# Shaping a nanobody against FlaF

The target was the flagellar biosynthesis regulator FlaF from Elioraea.

Target sequence, possibly one domain of the protein: MTLNHGFILSSPEAFASTAERLLAAGDDLVARSKAFGDQQALWGEVLAAIAASGDTLPSALRDDLLRLAALVLEDLEEVEPDLALHVTVNRAMRDGLGEG

Starting nanobody, numbered sequentially along the chain: QVQLVESGGGLVQAGDSLRLSCAASGRTTRDSTDGWFRQALGKEREFVAVILRRDDTTYYTDSVKGRFTISRDNAKNTVYLQMNSLKPEDTAVYYCARNLFSFPSGLRKPSWYAYWGQGTQVTVSS

Predicted structure:
Amino acid sequence: MTLNHGFILSSPEAFASTAERLLAAGDDLVARSKAFGDQQALWGEVLAAIAASGDTLPSALRDDLLRLAALVLEDLEEVEPDLALHVTVNRAMRDGLGEG
Amino acid sequence: QVQLVESGGGLVQAGDSLRLSCAASGRTTRDSTDGWFRQALGKEREFVAVILRRDDTTYYTDSVKGRFTISRDNAKNTVYLQMNSLKPEDTAVYYCARNLFSFPSGLRKPSWYAYWGQGTQVTVSS
């Protein structure tokens, strides 16, 4: 789906590059910590954009994005975040959730 | 965090039936989806069927509607693909896949699935 309702704070490239940094980090603990920090900041921006959007987002899209952000941000609180989850979610955002 | 293992493939004749199983272990969410994809020799992986954990809604690619049925057994943590009236064009490696989120626009896209099995070969001879 294309996020073209005027509330996108981050470009599709930001989601894609964060996913690539997660993949590239491997077992490098510093790189991994930084990449997951970038993921947290990116998805915090998504929540902020949703909060700022008011009624400009269709309610179904707003709910989907909130559930997705919750999934991402809750997983980042785990001792071992699920890399495959974060990579696939970010690639979905790069490609637009409505491009089905 | 999620492991998927397909079984039940084989060589059958046109008109036969076959049931594929996908044994799953690990994480699910209320928005999880489980699907079957297939890849014929020399072609890209394509959507076959999907079942949503939230409400058991199913979707199928047009070429298999009425012949294939996806189902789930939560007690066994297993997803099935019942394939009836098989045709030579159904020949492919069949993969099960799981995603921990579901959006209608992405249910048919292989790139939206985080977890995949190793695949099981289905060959339908004429």

All structures and binding effects here were computed rather than measured, and may be mistaken.

## The CDR3 loop and the target's helices

The first variant, Arg27His + Leu100Phe + Tyr115Glu, was predicted to bind far worse than the starting design, which remained the template for further edits. In the template, Arg27 of CDR1 formed a salt bridge with target Asp75, while in CDR3, Leu100 lay against target Leu85 and Tyr115 hydrogen-bonded to target Asp82. The variant could not be placed reliably, but losing a positive charge beside one aspartate and adding a negative charge beside another were both plausible costs.

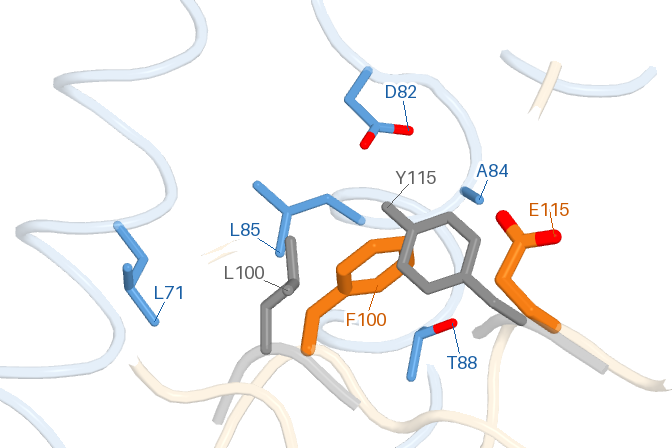
Leu100Phe and Tyr115Glu near target Leu71, Asp82 and Leu85, with old side chains in gray, new ones in orange and target residues in blue. Each close-up shows one of several predicted models, with close polar atoms joined by dashes; a bond that most other predictions lack is treated as absent in the text.

Arg27Lys + Trp112Ser + Tyr115Asp underperformed badly in silico, and its position on the target was uncertain. Lysine kept the charge that had paired with target Asp75, but serine could hardly cover target Ala92 and Leu97 as the CDR3 tryptophan had. An acid at binder position 115 may also have repelled target Asp82.

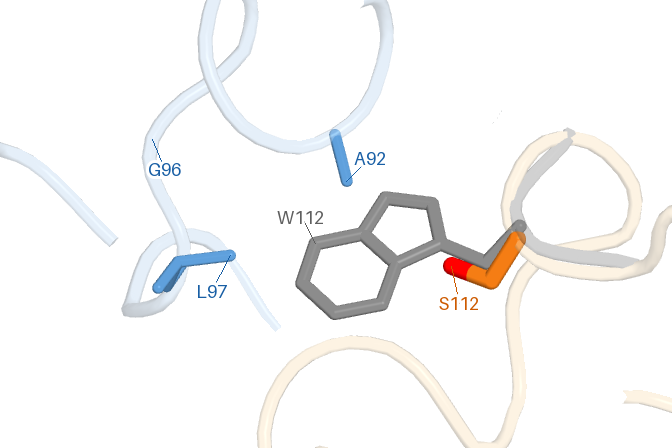
Trp112Ser laid onto the template's pose, beside target Ala92, Gly96 and Leu97.

Three CDR3 edits, Leu100Asn + Phe103Leu + Arg108Met, made binding much less likely, by the model. Arg108 had no stable partner, but Leu100 had touched target Leu85, and Phe103 had spanned target Asp64, Leu68 and Leu97. No dependable complex emerged, perhaps because a polar amide and a smaller side chain together covered too little of this mostly hydrophobic surface.

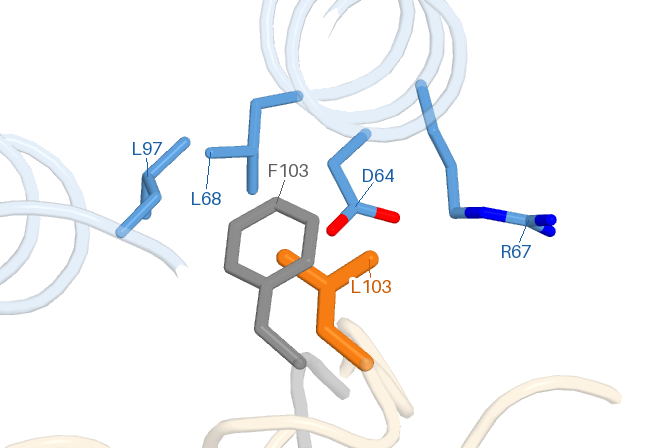
Phe103Leu with target Asp64, Arg67, Leu68 and Leu97.

Arg30Gly + Ser105Asp + Tyr113Gln was far inferior by the score. Of these binder residues, only Ser105 had a firm interaction, a hydrogen bond to the backbone of target Leu97. Tyr113 grazed target Thr88, and Arg30 in CDR1 held no lasting contact. Aspartate cannot normally donate a side-chain hydrogen bond as serine does, but without a trustworthy structure the cause stayed open.

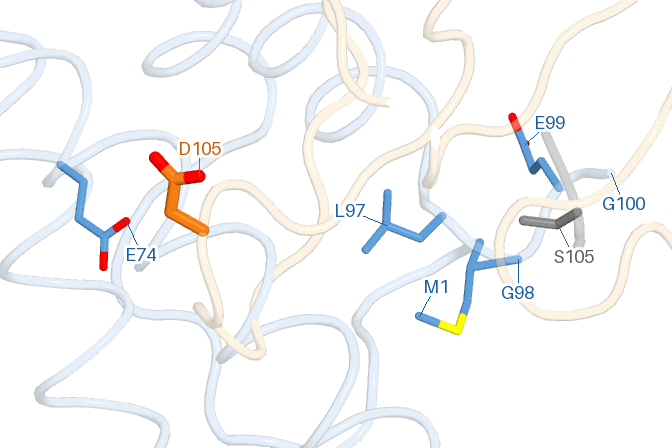
Ser105Asp overlaid on the template's pose, near target Leu97, Gly98 and Glu99.

## Around target Thr88 and Asp95

Asp31Glu + Ser105Lys + Trp112Tyr + Ala114Thr was predicted to bind better and became the template. Tyr112 kept the tryptophan's contact with target Ala92, reached target Gly98 and formed a hydrogen bond to target Asp95. Thr114 retained the alanine's contacts with target Ala84 and Thr88, added target Leu85 and hydrogen-bonded to that same Thr88. Both edits placed a hydroxyl beside a polar partner while preserving carbon surface for packing.

Meanwhile, Glu31 in CDR1 maintained the salt bridge to target Arg67 and also leaned against it. Lys105 traded the serine's hydrogen bond for contact with target Gly98 and Glu99. Elsewhere, binder Lys109 gained a hydrogen bond to the backbone of target Gly98, and Phe103 left target Asp64. The new hydroxyls offered an attractive explanation, although the four edits could not be separated.

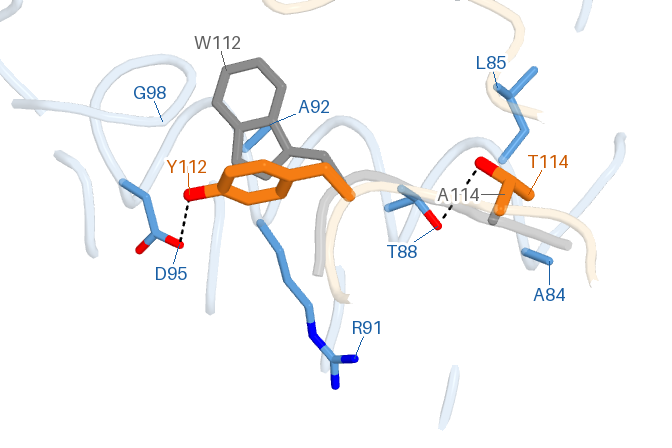
Trp112Tyr and Ala114Thr with target Ala84, Leu85, Thr88, Ala92 and Asp95.

With Lys109Tyr + Thr114Phe, the nanobody was expected to be a much weaker binder than the new template. These CDR3 edits removed the side chains that had hydrogen-bonded to target Gly98 and Thr88, respectively. The resulting arrangement was uncertain, but a phenyl ring may have been too large for the spot where threonine met the helix.

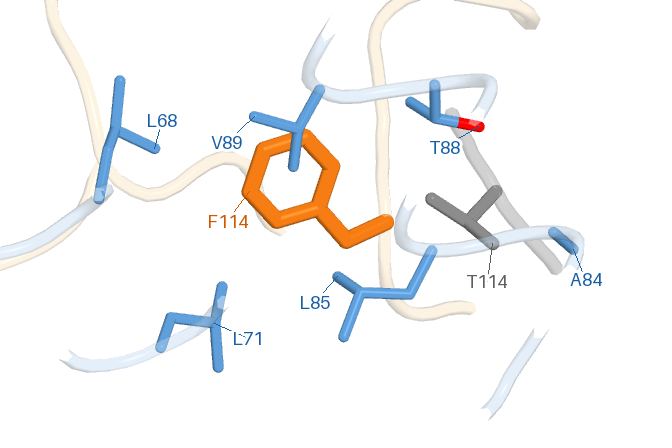
Thr114Phe among target Ala84, Leu85, Thr88 and Val89.

Arg30Leu + Thr114Tyr likewise underperformed by a wide margin in silico and yielded no convincing complex. Arg30 had no regular target contact to lose, which made position 114 the likelier cause. Tyrosine has a hydroxyl, but carries it much farther from the backbone, where it probably could not reproduce threonine's bond to target Thr88.

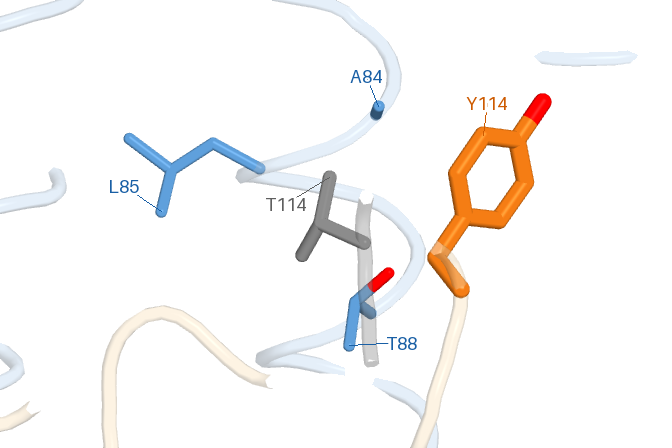
Thr114Tyr beside target Ala84, Leu85 and Thr88.

The combination Arg27Leu + Lys105Leu + Gly106Leu + Tyr112Asn was far less likely to bind, by the model, and had no clear placement. It removed the charge facing target Asp75, the lysine lying along target Gly98 and Glu99, and the ring reaching target Ala92 and Asp95. Binder Gly106 had no consistent contact, though replacing a glycine could have restricted how CDR3 turned.

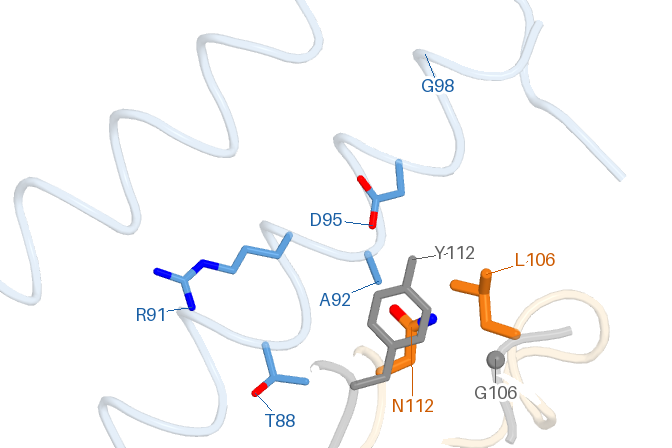
Tyr112Asn and Gly106Leu with target Arg91, Ala92, Asp95 and Gly98.

## The hydrophobic patch around target Leu68

Phe103Leu + Lys109Ser outperformed the template in silico, and both edits were carried forward. Leu103 held on to target Leu68 and Leu97 but gave up target Ala92, while Ser109 lost the lysine's hydrogen bond to target Gly98. Those losses did not explain the gain.

Neighboring residues shifted, however. Binder Leu100 moved from target Leu85 to Leu71, Lys105 exchanged target Glu99 for Leu97 and Gly100, and Tyr112 left target Gly98. The loop may have settled more comfortably as a whole. Phe103Leu had also appeared in an earlier losing variant, a reminder that a combined result cannot judge each edit within it.

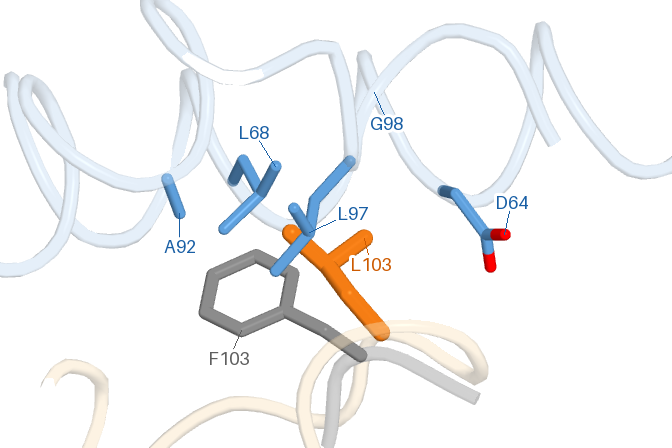
Phe103Leu surrounded by target Leu68, Ala92 and Leu97.

Arg27Phe + Arg54Gly + Leu100Gly + Tyr112Phe was predicted to bind far worse than this template, with no reliable docking. Removing Arg54 from CDR2 might have eased repulsion from target Arg67. But the other edits took away the charge paired with target Asp75, the side chain touching target Leu71 and the hydroxyl bonded to target Asp95, which probably outweighed any relief.

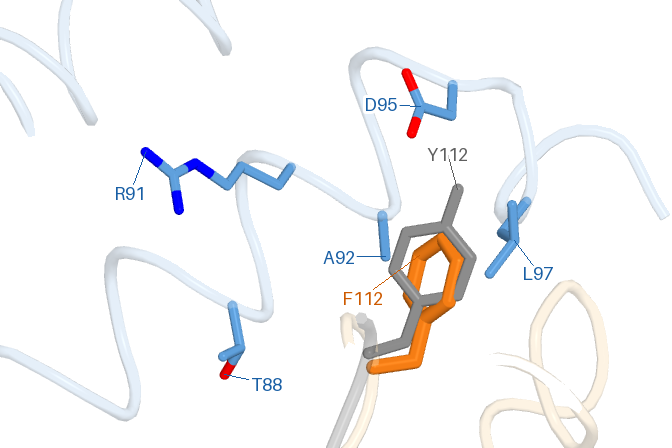
Tyr112Phe superimposed on the template's pose, with target Ala92, Asp95 and Leu97.

Next came Arg27Gly + Phe101Trp + Tyr113Thr, which was greatly inferior by the score. Phe101 in CDR3 had nestled among target Leu68, Leu71, Leu85 and Val89, where a larger indole may have fitted poorly. The variant also gave up the arginine facing target Asp75 and a tyrosine that brushed target Thr88. Its structure was too uncertain to distinguish these effects.

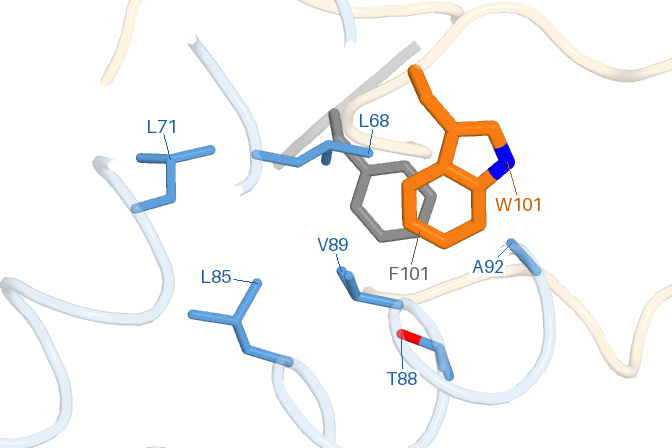
Phe101Trp among target Leu68, Leu71, Leu85 and Val89.

Phe101Trp + Tyr112Trp + Tyr115Ser was expected to be a far weaker binder and again lacked a well-defined complex. Besides enlarging the ring in the hydrophobic patch, it replaced the tyrosines that hydrogen-bonded to target Asp95 and Asp82. Ser115 still offered a hydroxyl, but probably had too little reach and packing surface to stand in for tyrosine.

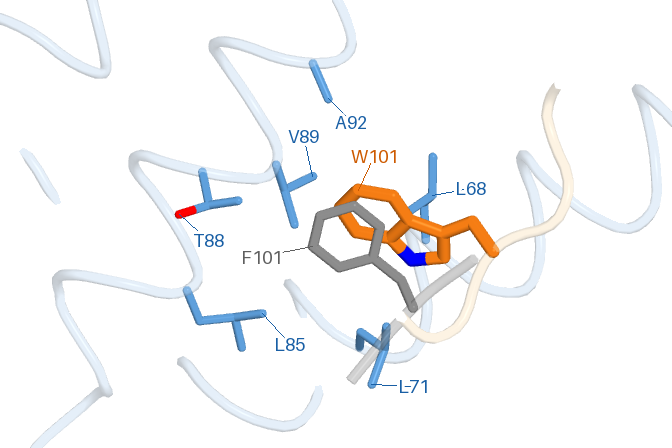
Phe101Trp with target Leu68, Leu85, Thr88 and Ala92.

Glu31Asp + Thr33Val + Leu103Phe was superior by the score and took over as the template. The restored Phe103 kept the leucine's contacts with target Leu68 and Leu97 and added target Ala92 and Gly98. Asp31, also a return to the starting residue, preserved both the packing and the salt bridge with target Arg67. Position 33 in CDR1 had no persistent target contact before or after. Broader coverage by the ring was the most visible explanation, though valine could have helped indirectly by shaping the binder.

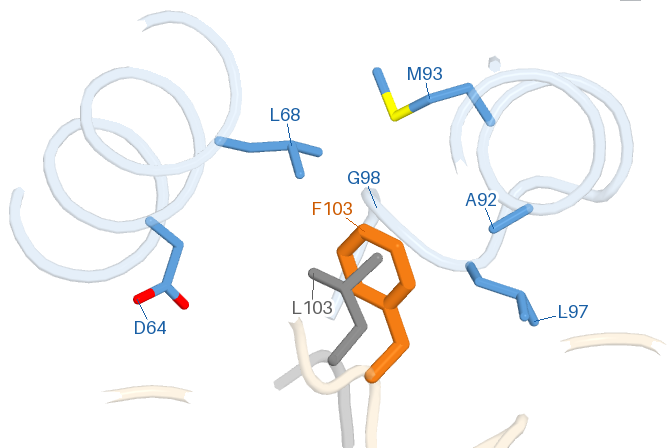
Leu103Phe beside target Leu68, Ala92, Leu97 and Gly98.

Thr29Tyr + Leu100Gly + Phe101Trp strongly underperformed in silico. Tyr29 in CDR1 rested against target Leu71, which threonine had only skimmed, but glycine at binder position 100 nearly lost touch with that same residue. Trp101 kept target Leu68 and Val89 while exchanging target Leu85 and Thr88 for Leu71 and Ala92, and Phe103 picked up target Asp64. The new contacts may not have made up for a missing leucine, a more flexible loop and a differently seated ring.

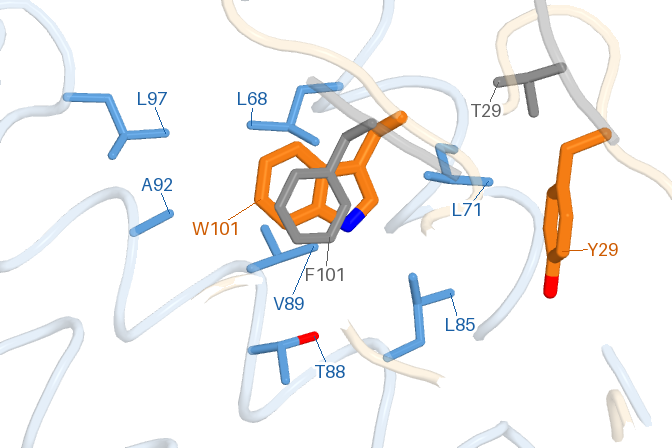
Phe101Trp and Thr29Tyr with target Leu68, Leu71, Val89 and Ala92.

## The polar rim and the flanks of CDR3

Arg54Phe + Leu100Phe + Tyr113Leu + Thr114Ser left the nanobody much less likely to bind, by the model, and without a credible bound structure. In this template, Arg54 formed a salt bridge with target Asp64 despite sitting near target Arg67, so phenylalanine removed an attraction along with a repulsion. The other edits added bulk beside target Leu71, altered a faint contact with target Thr88 and trimmed a methyl group from the residue lying against target Ala84, Leu85 and Thr88. Any of these could have contributed.

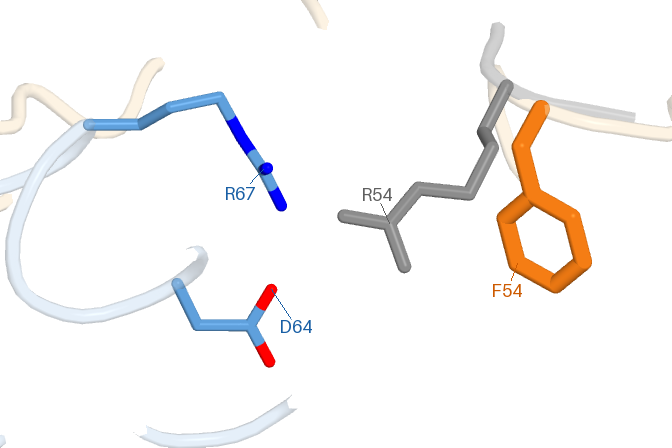
Arg54Phe laid over the template's pose, next to target Asp64 and Arg67.

For Lys105Ser + Ser109Arg + Tyr112Trp + Thr114Ala, predicted binding was far worse. Trp112 touched only target Ala92, losing target Leu97 and the hydrogen bond to target Asp95. Ala114 lost target Leu85 and the hydrogen bond to target Thr88. Ser105 just grazed target Gly100, whereas lysine had rested on target Leu97, and position 109 still had no steady partner. Nearby, Phe101 shifted from target Leu85 to Ala92, and Phe103 lost target Gly98. Because three edits restored starting residues, the result supported the value of Lys105, Tyr112 and Thr114 as a group.

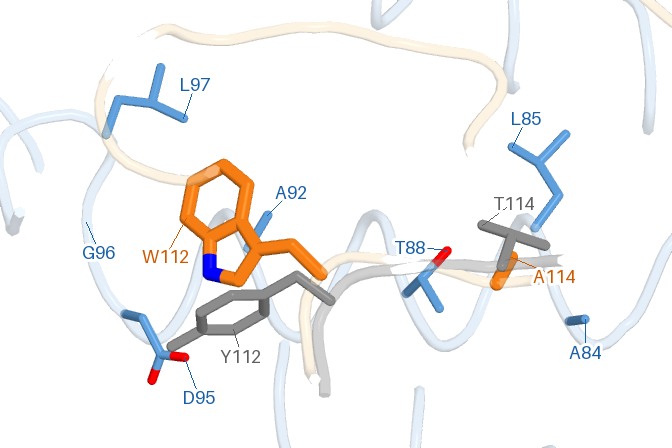
Tyr112Trp and Thr114Ala with target Leu85, Thr88, Ala92 and Asp95.

Asp31Leu + Phe101Tyr + Tyr112Lys proved far inferior by the score, and its binding geometry was unresolved. Leucine could not continue the salt bridge to target Arg67, and Tyr101 risked burying a hydroxyl among target Leu68, Leu85 and Val89. Lys112 might in principle have paired with target Asp95, but it lacked the flat ring that had covered target Ala92 and Leu97.

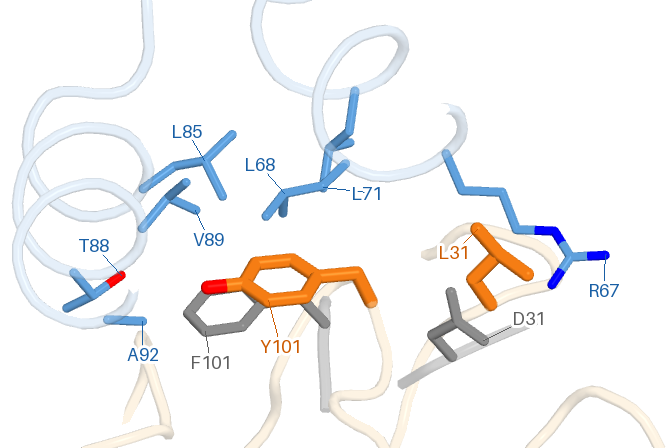
Phe101Tyr and Asp31Leu near target Arg67, Leu68, Leu85 and Val89.

The pair Tyr112Val + Thr114Tyr was expected to make a much weaker binder. It roughly swapped the shapes at two positions, putting a short branched residue where a ring had reached target Asp95, and a ring where threonine had fitted against target Ala84, Leu85 and Thr88. No placement was convincing, but the result suggested that these sites called for different sizes.

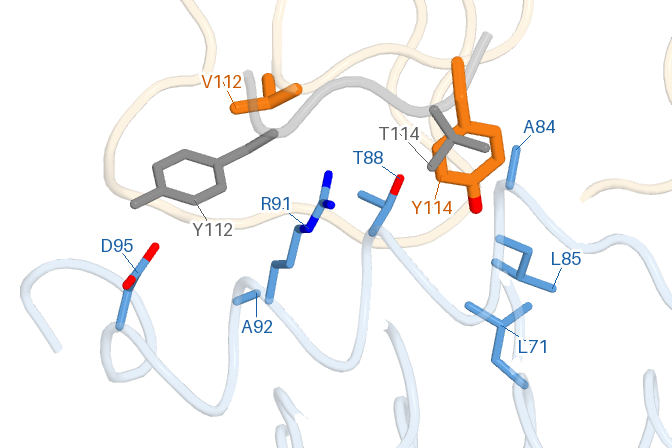
Thr114Tyr and Tyr112Val with target Ala84, Thr88, Ala92 and Asp95.

Thr57Ser + Phe103Leu + Ser111Asp + Thr114Ala underperformed heavily in silico. Leu103 retained target Leu97 and gained target Asp64, but lost target Leu68, Ala92 and Gly98. Ala114 again surrendered target Leu85 and the hydrogen bond to target Thr88. Position 57 in CDR2 remained without a stable contact, and Asp111 in CDR3 gained only a glancing one with target Thr88. Since Leu103 had been tolerated in an earlier template, the loss of Thr114 was a reasonable suspect, alone or in combination.

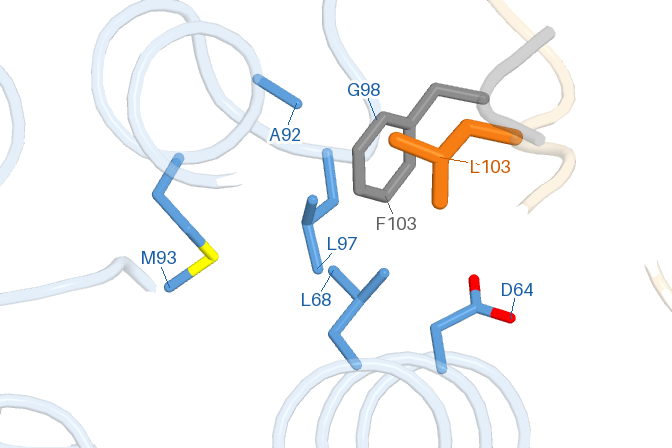
Phe103Leu alongside target Asp64, Leu68, Ala92 and Leu97.

## What FlaF wants from a binder

The best design was the template produced by Glu31Asp + Thr33Val + Leu103Phe. It was predicted to bind far better than the starting nanobody, with a confidently modelled interface, and its net edits were Thr33Val + Ser105Lys + Lys109Ser + Trp112Tyr + Ala114Thr.

Final sequence: QVQLVESGGGLVQAGDSLRLSCAASGRTTRDSVDGWFRQALGKEREFVAVILRRDDTTYYTDSVKGRFTISRDNAKNTVYLQMNSLKPEDTAVYYCARNLFSFPKGLRSPSYYTYWGQGTQVTVSS

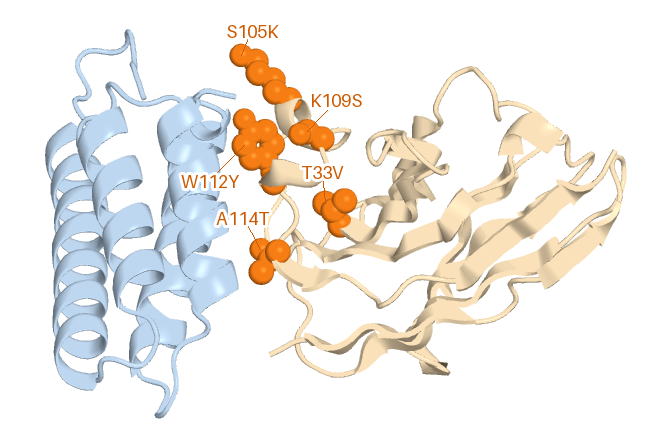
The whole final complex, with FlaF in pale blue, the nanobody in pale orange and side chains that differ from the start as orange spheres.

The predictions favored a hydrophobic center supplied by CDR3: Leu100 against target Leu71, Phe101 among target Leu68, Leu85 and Val89, and Phe103 across target Leu68, Ala92 and Leu97. Leucine could serve at position 103 in some settings. Beside this center, they favored residues that both packed and hydrogen-bonded, with a long aromatic Tyr112 for target Asp95, a compact Thr114 for target Thr88 and Tyr115 for target Asp82. Lys105 added contact with target Leu97.

At the rim, the preferred designs matched charges, pairing Arg27 with target Asp75, either acid at position 31 with target Arg67 and, in the best design, Arg54 with target Asp64.

The predictions disfavored variants with an aromatic ring at binder position 114, tryptophan or tyrosine at 101, an acid or serine at 115, or any tested replacement of Arg27, Leu100 or Tyr112. Those edits always came with others, so each warning remained an inference. Overall, the modelled target preferred snug hydrophobic side chains bordered by well-placed hydroxyls and complementary charges.